# Fitting a helical minibinder to a SiaC family protein

How do you grip a surface that is both oily and polar? This site on a bacterial SiaC family regulatory phosphoprotein domain-containing protein sets hydrophobic helix faces beside lysines and a loop rich in hydrogen-bonding groups. A binder has to cover the oily parts while compensating any polar groups it takes away from water.

The target sequence: MENLVFNDLTIEVGEPVSGKIRLDWKGKSNDRQPRKILDPFFVTICDAAKEMQSAIEMHFEDLEYFNSSTITAIIQLIQDLRNKQVPLEIVYDQTMKWQKLSFDALKIFEKKQEGLLKISAIE

The starting 64-residue minibinder: MSEEERQRWIDRVARAFKRTIARIGEALDRALAAARPDGARIRRLAIALAEQLERLARFVLRNQ

Predicted structure:
């Protein structure tokens, strides 16, 4: 699976380890219509995760910023993966104030996902 | 202004954003749990939440 590189955003795809496909978000996601690029990429990742019976683990520790269009795309992805029964783990750096505020708010989705979504802070 | 005063102001503004985000989140939680989910309402609430999260993030980053 290929990395996503689009404008100032990179999503690096790690080799699957222990039933998880690791994605590392890096740089800045500030495009006005990121879903045109993100949606096909996520379809590819989701299809691979289903084929391998793996979870997806998204890491945001190296992400400097994301805009509202990107946040909306992530919310849609959370819903899509639940519908497809693909586990999703999100990892963020709680020492970065903007990440803590953003990802703590997204934890509202954990209850509705019946254990398919886990949002975890690191220090 | 002093650094302490600036930090208190930042915290006050962030708390105001957090309250708005919490209210939208509660509305979204109820809309998702509804017996007859309203897709248009869910979409509007998700967009509103995303916009507030971006505004809060921009505020925090610009005032660090």
């Amino acid at each position: 699976m290929e990395n996503l590189v689009f404008n100032d955003l990179t999503i690096e795809v790690g080799e699957p380890v222990s039933g998880k496909i690791r994605l590392d978000w890096k740089g800045k996601s500030n495009d006005r219509q990121p879903r045109k690029i993100l949606d096909p990429f996520f379809v590819t990742i989701c299809d691979a995760a289903k084929e391998m019976q793996s979870a997806i683990e998204m890491h945001f520790e190296d992400l400097e910023y994301f805009n509202s269009s990107t946040i909306t795309a992530i919310i849609q992805l959370i819903q899509d993966l639940r519908n497809k029964q693909v586990p999703l783990e999100i990892v963020y750096d709680q020492t970065m104030k903007w990440q803590k505020l953003s990802f703590d708010a997204l934890k509202i989705f954990e209850k509705k996902q019946e254990g398919l979504l886990k949002i975890s802070a690191i220090e | 202004m002093s650094e302490e005063e600036r930090q208190r102001w930042i915290d006050r503004v962030a708390r105001a954003f957090k309250r708005t985000i919490a209210r939208i989140g509660e509305a979204l939680d109820r809309a998702l749990a509804a017996a007859r989910p309203d897709g248009a309402r869910i979409r509007r609430l998700a967009i509103a939440l995303a916009e507030q999260l971006e505004r809060l993030a921009r505020f925090v980053l610009r005032n660090q």

All structures and outcomes here are computed, with each mutation's effect inferred from a prediction of the interface rather than measured. Mutations are always in the binder, and each variant is compared with the parent sequence, the best design up to that point.

## L53Q

If L53Q is made, does predicted binding suffer?

Result: Yes, it suffers. L53, on the binder's second helix, lies against target I71 and L106, and with glutamine the binder has no reliably predicted position. A polar amide probably suits these hydrocarbon neighbours poorly.

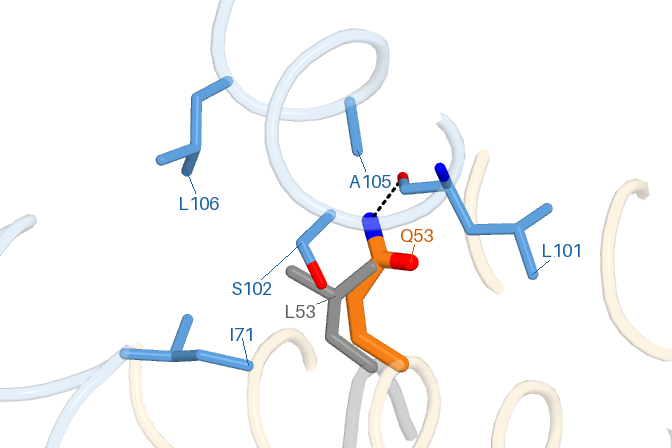
L53Q near target I71, S102 and L106, with the old side chain gray, the new one orange and target residues blue. Only one of the repeated predictions is pictured each time, with dashes for its possible hydrogen bonds; the description keeps to bonds found in a majority of the models.

## R58P

Is modelled binding better after R58P, or not?

Result: Not. It is far worse. Binder R58 rests against target Y65, while the proline variant cannot be placed with confidence. Proline lacks a backbone amide hydrogen, so it may disrupt the second helix as well as remove that contact.

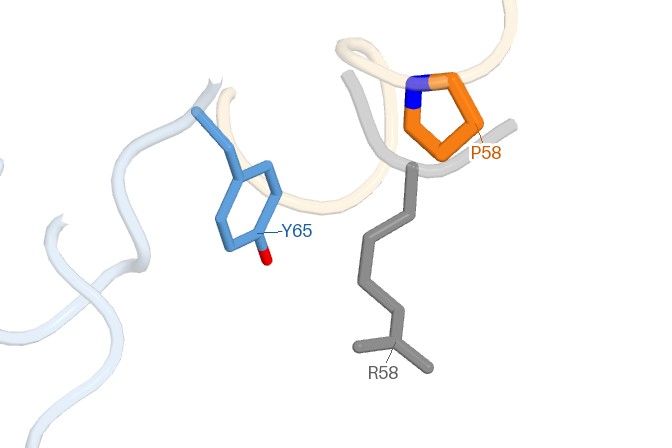
R58P laid onto the parent's pose, beside target Y65.

## V60Y

Should V60Y be considered a predicted gain-of-binding variant?

Result: No, it is predicted to lose binding. V60, late in the second helix, touches target K97 and W98. Tyrosine leaves the binding geometry uncertain, so the contacts do not explain the loss.

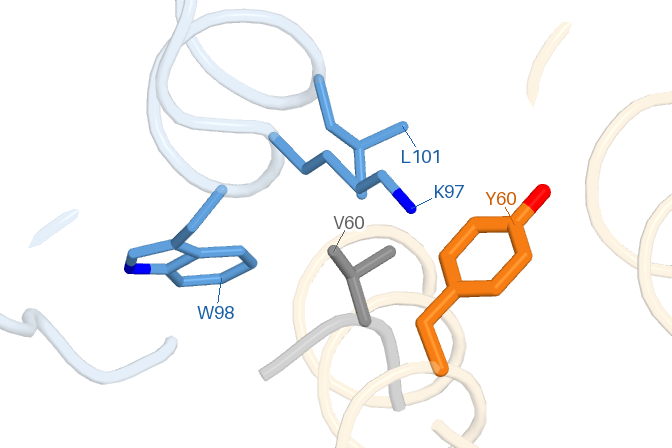
V60Y with target K97, W98 and L101.

## A57S+L61R

Would A57S+L61R be expected to hurt binding?

Result: Yes, computed binding weakens. Binder A57 and L61 both meet target W98, and L61 also reaches target Y65. The variant has no dependable pose. Added polarity may suit this aromatic patch poorly, but neither mutation can be blamed individually.

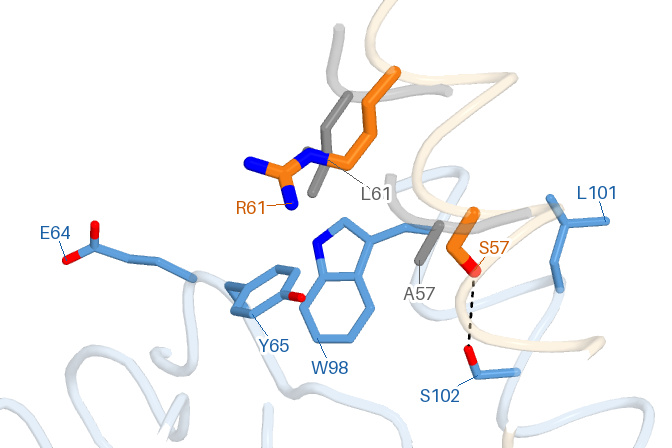
A57S+L61R near target Y65, W98, L101 and S102.

## E54M

Does E54M make predicted binding better, or not?

Result: It makes it much worse. E54, on the second helix, hydrogen-bonds to target Y65 and to both the side chain and backbone of target S68, while touching N67. Methionine cannot reproduce a carboxylate's hydrogen bonds, which may be why no clear binding mode emerges.

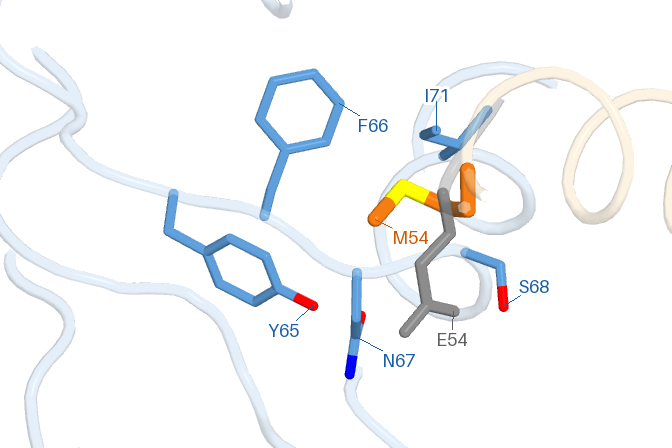
E54M beside target Y65, N67 and S68.

## A46T

Does A46T count as a gain-of-binding variant in the predictions?

Result: Yes, the predicted gain is large. A46, on the second helix, only grazes target T72 and I75, whereas threonine sits firmly against I75. Its slightly larger, branched side chain plausibly fills a gap. Elsewhere, binder E54 adds close contact with target Y65, and binder L32 loses touch with target F109. A46T joins the parent sequence.

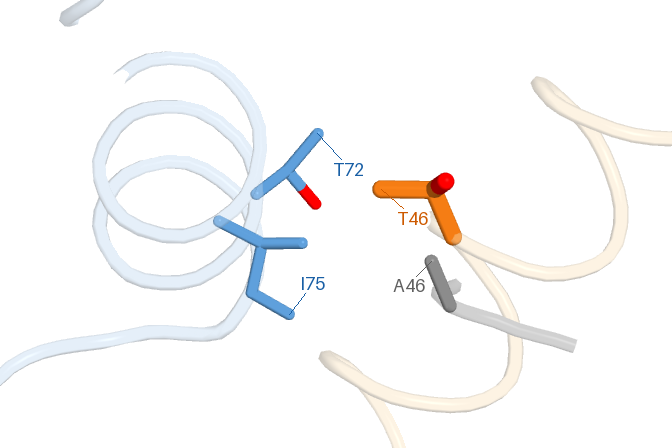
A46T with target T72 and I75.

## A50G+E54D

With A50G+E54D in place, does modelled binding suffer?

Result: Yes, severely. Binder A50 nestles against target S68, I71 and T72, which glycine merely brushes. Aspartate at 54 keeps the hydrogen bonds to target Y65 and the S68 backbone but loses the one to the S68 side chain, while binder R58 gains one to Y65. Thinner packing, a more flexible helix or the shorter acid could each contribute, and this pair alone cannot separate them.

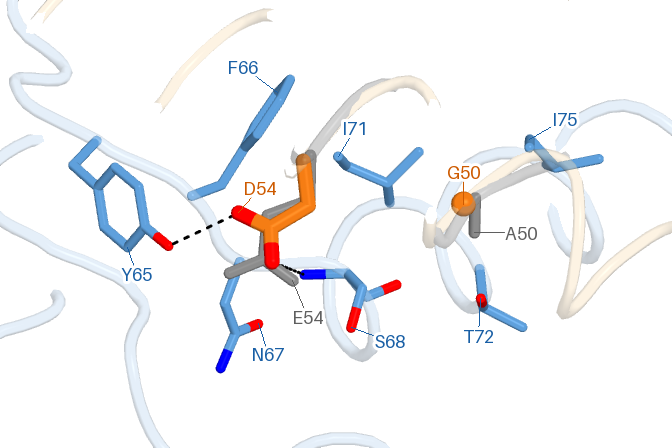
A50G+E54D among target Y65, N67, S68, I71 and T72.

## L28A

Is binding expected to be better after L28A?

Result: No, it is expected to be far worse. L28, on the first helix, leans on target F109, while alanine makes no lasting contact with the target. Leucine's reach seems necessary to cover the aromatic ring from here.

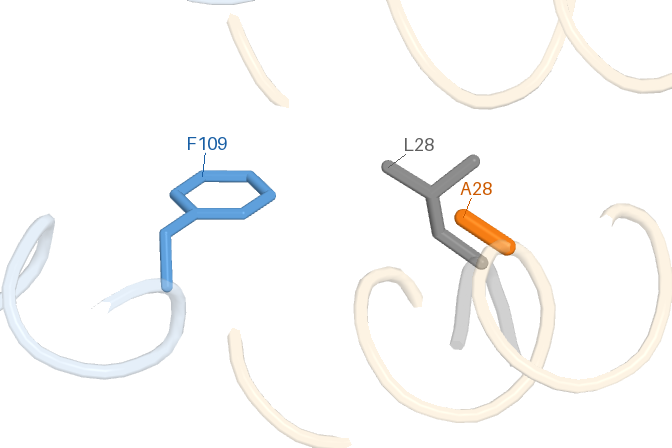
L28A beside target F109.

## E54L

Should we call E54L a computed gain-of-binding variant?

Result: No, computed binding falls sharply. Leucine's side chain cannot make glutamate's hydrogen bonds to target Y65 and S68, and the binder's placement becomes uncertain. As with methionine, hydrophobic bulk appears a poor substitute at this polar spot.

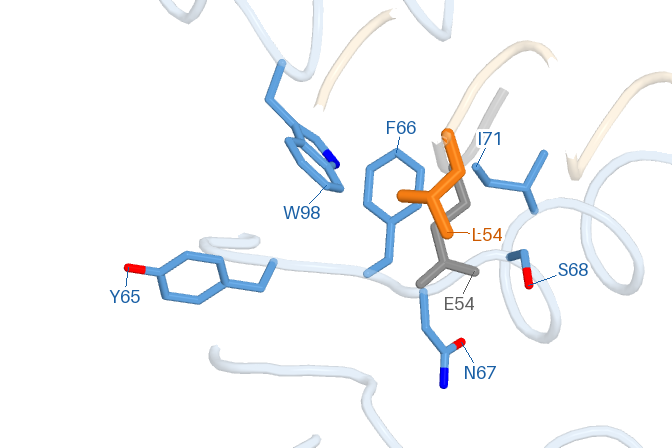
E54L near target Y65, N67, S68 and W98.

## T46F

If T46F is introduced, is binding predicted to suffer?

Result: Yes, by a wide margin. Binder T46 fits against target I75, but phenylalanine yields no trustworthy arrangement. Since threonine outperforms alanine, the likely reading is that there is room for a small branch and too little for a ring.

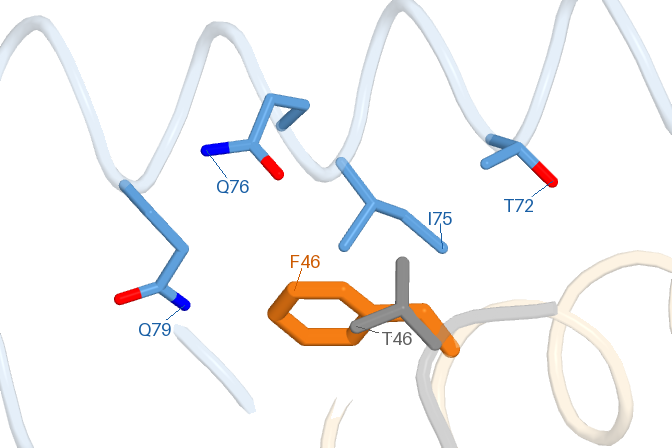
T46F with target T72, I75, Q76 and Q79.

## L49G+L61G

Is computed binding better with L49G+L61G, or not?

Result: Not. It is much worse. Binder L49 spans target I75 and F109, and binder L61 covers target Y65 and W98. With both side chains gone, the prediction settles on no convincing complex. Lost hydrophobic contact and a floppier second helix are both plausible, and each mutation's share is unknown.

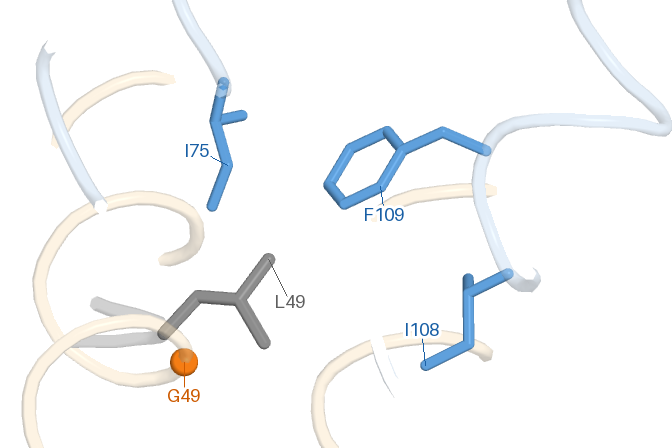
L49G beside target I75, I108 and F109.

## D29L

Should D29L be considered a gain-of-binding variant, as modelled?

Result: Yes, modelled binding improves greatly. D29, on the first helix, forms a salt bridge with target K112 in the starting design but simply touches it in the current parent. Leucine instead engages target I108 and F109, probably burying more hydrophobic surface. Binder L32 also picks up target Q79, and binder T46 reaches target T72. The parent sequence now carries D29L+A46T.

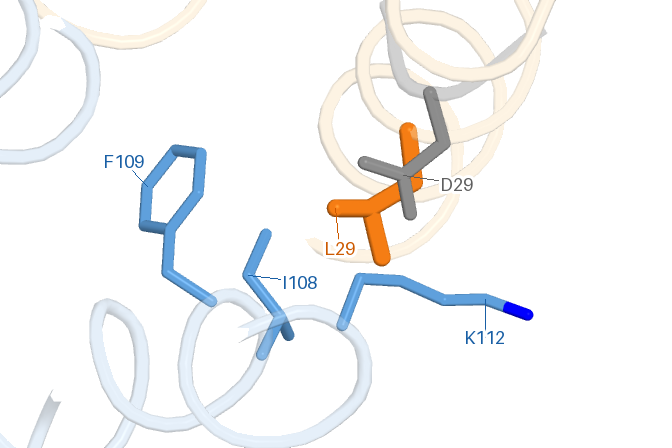
D29L with target I108, F109 and K112.

## E54K

Would predicted binding suffer with E54K?

Result: Yes, heavily. Glutamate accepts hydrogen bonds from target Y65 and S68, whereas lysine is a donor with the opposite charge. That mismatch likely explains why the variant cannot be positioned reliably.

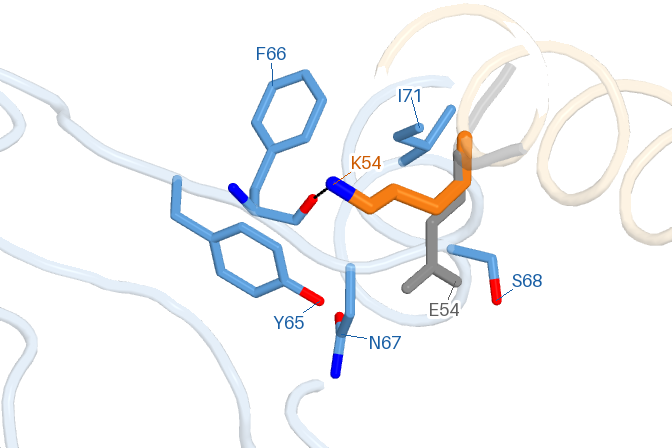
E54K beside target Y65, N67 and S68.

## A50I+L53H

After A50I+L53H, is modelled binding better?

Result: No, it is far worse. Binder A50 sits close to target S68, I71 and T72, and binder L53 meets target I71 and L106. The variant's pose is unresolved. Isoleucine may crowd the first site and histidine may be too polar for the second, but their effects are entangled.

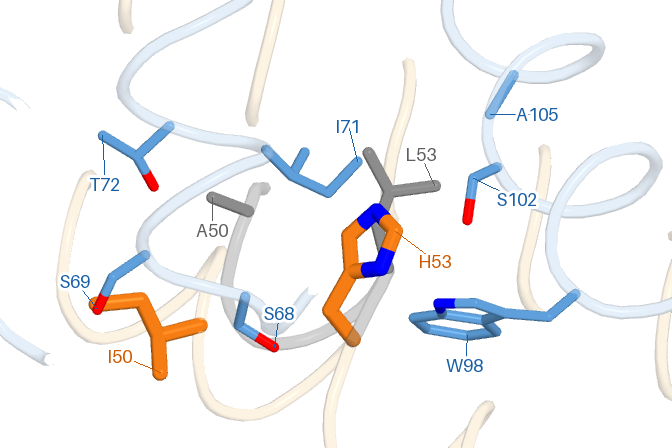
A50I+L53H among target S68, I71, T72, W98 and S102.

## A14I+L53I

Does A14I+L53I qualify as a predicted gain-of-binding variant?

Result: Yes, it gains predicted binding. On the first helix, A14 has no persistent target contact, while I14 reaches target L101. Binder I53 keeps leucine's contacts with target I71 and L106 and adds S102 and A105. Both mutations extend the packing, so neither earns sole credit. Both enter the parent sequence.

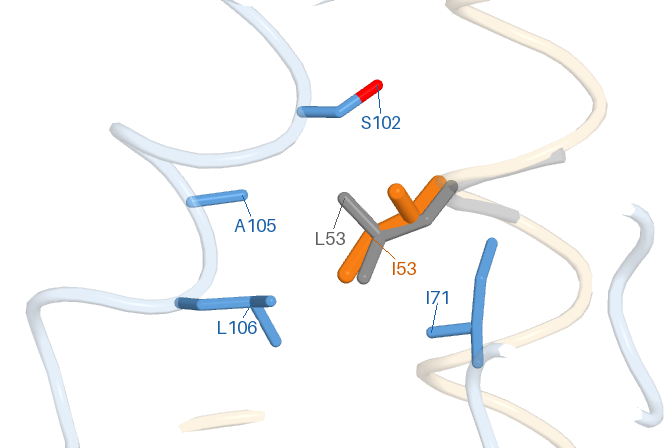
L53I with target I71, S102, A105 and L106.

## E54D

If E54D is made on its own, does computed binding suffer?

Result: No, it holds about steady. Aspartate retains hydrogen bonds to target Y65 and the S68 backbone. It loses the bond to the S68 side chain, but binder E51 gains one to that serine, perhaps compensating. Binder residues 54 and 61 also stop packing against Y65.

This points to A50G as the likelier cause of the A50G+E54D loss, although the parent has changed since then. The parent sequence keeps E54.

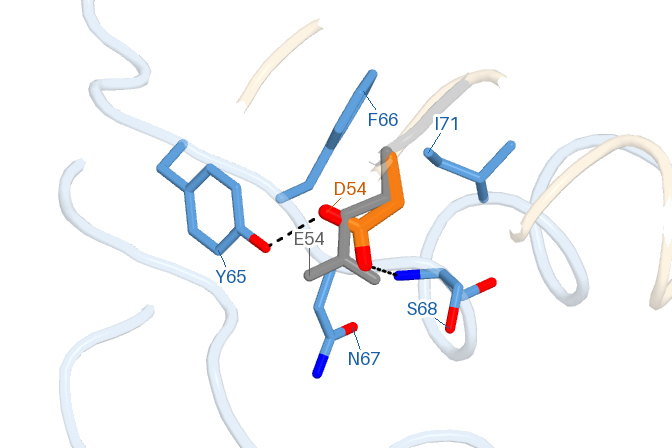
E54D beside target Y65, N67 and S68.

## V60Y on the current parent

Is predicted binding better after V60Y in this background, or not?

Result: Not better, but essentially unchanged. Tyrosine keeps valine's contacts with target K97 and W98 and adds L101, to no clear benefit, so V60 stays. The same mutation hurts the starting design. Perhaps the improved interface is more tolerant, but the contacts do not settle this.

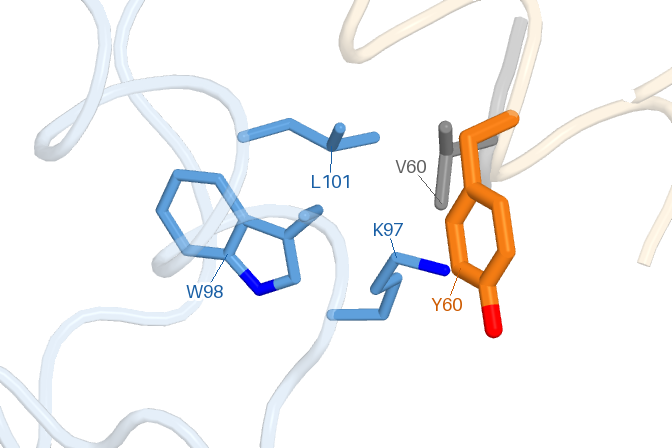
V60Y near target K97, W98 and L101.

## The best design: A14I+D29L+A46T+L53I

The final parent sequence: MSEEERQRWIDRVIRAFKRTIARIGEALLRALAAARPDGARIRRLTIALAEQIERLARFVLRNQ

Its predicted binding is far better than the starting design's, and its interface is modelled with confidence.

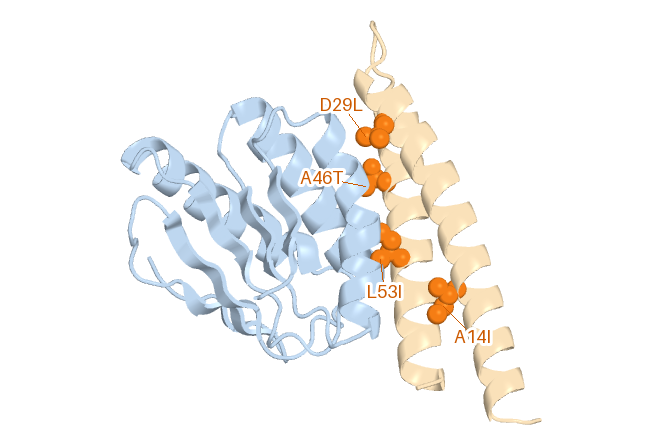
The final complex, with the target pale blue, the binder pale orange and the side chains of A14I+D29L+A46T+L53I as orange spheres.

## What this target wants from a binder

The predictions favor broad hydrophobic contact around an acidic anchor. That anchor is binder position 54, which hydrogen-bonds to target Y65 and S68. Glutamate serves well, and aspartate is tolerated in the best design. Methionine, leucine and lysine are strongly disfavored.

On the first helix, the predictions favor leucines at 28 and 29 to cover the target's I108 and F109 patch. Isoleucine at 14, facing target L101, is supported only together with isoleucine at 53.

On the second helix, size appears to matter as much as polarity. Position 46 does best with threonine against target T72 and I75, ahead of both alanine and phenylalanine. Position 53 suits an aliphatic side chain, and tyrosine offers no advantage over valine at 60. The best design also keeps small alanines at 50 and 57 and leucines at 49 and 61, though the evidence for these comes from paired mutations.

The predictions argue against polar replacements on the hydrophobic face, bulky groups in close quarters, and proline or glycine within the second helix.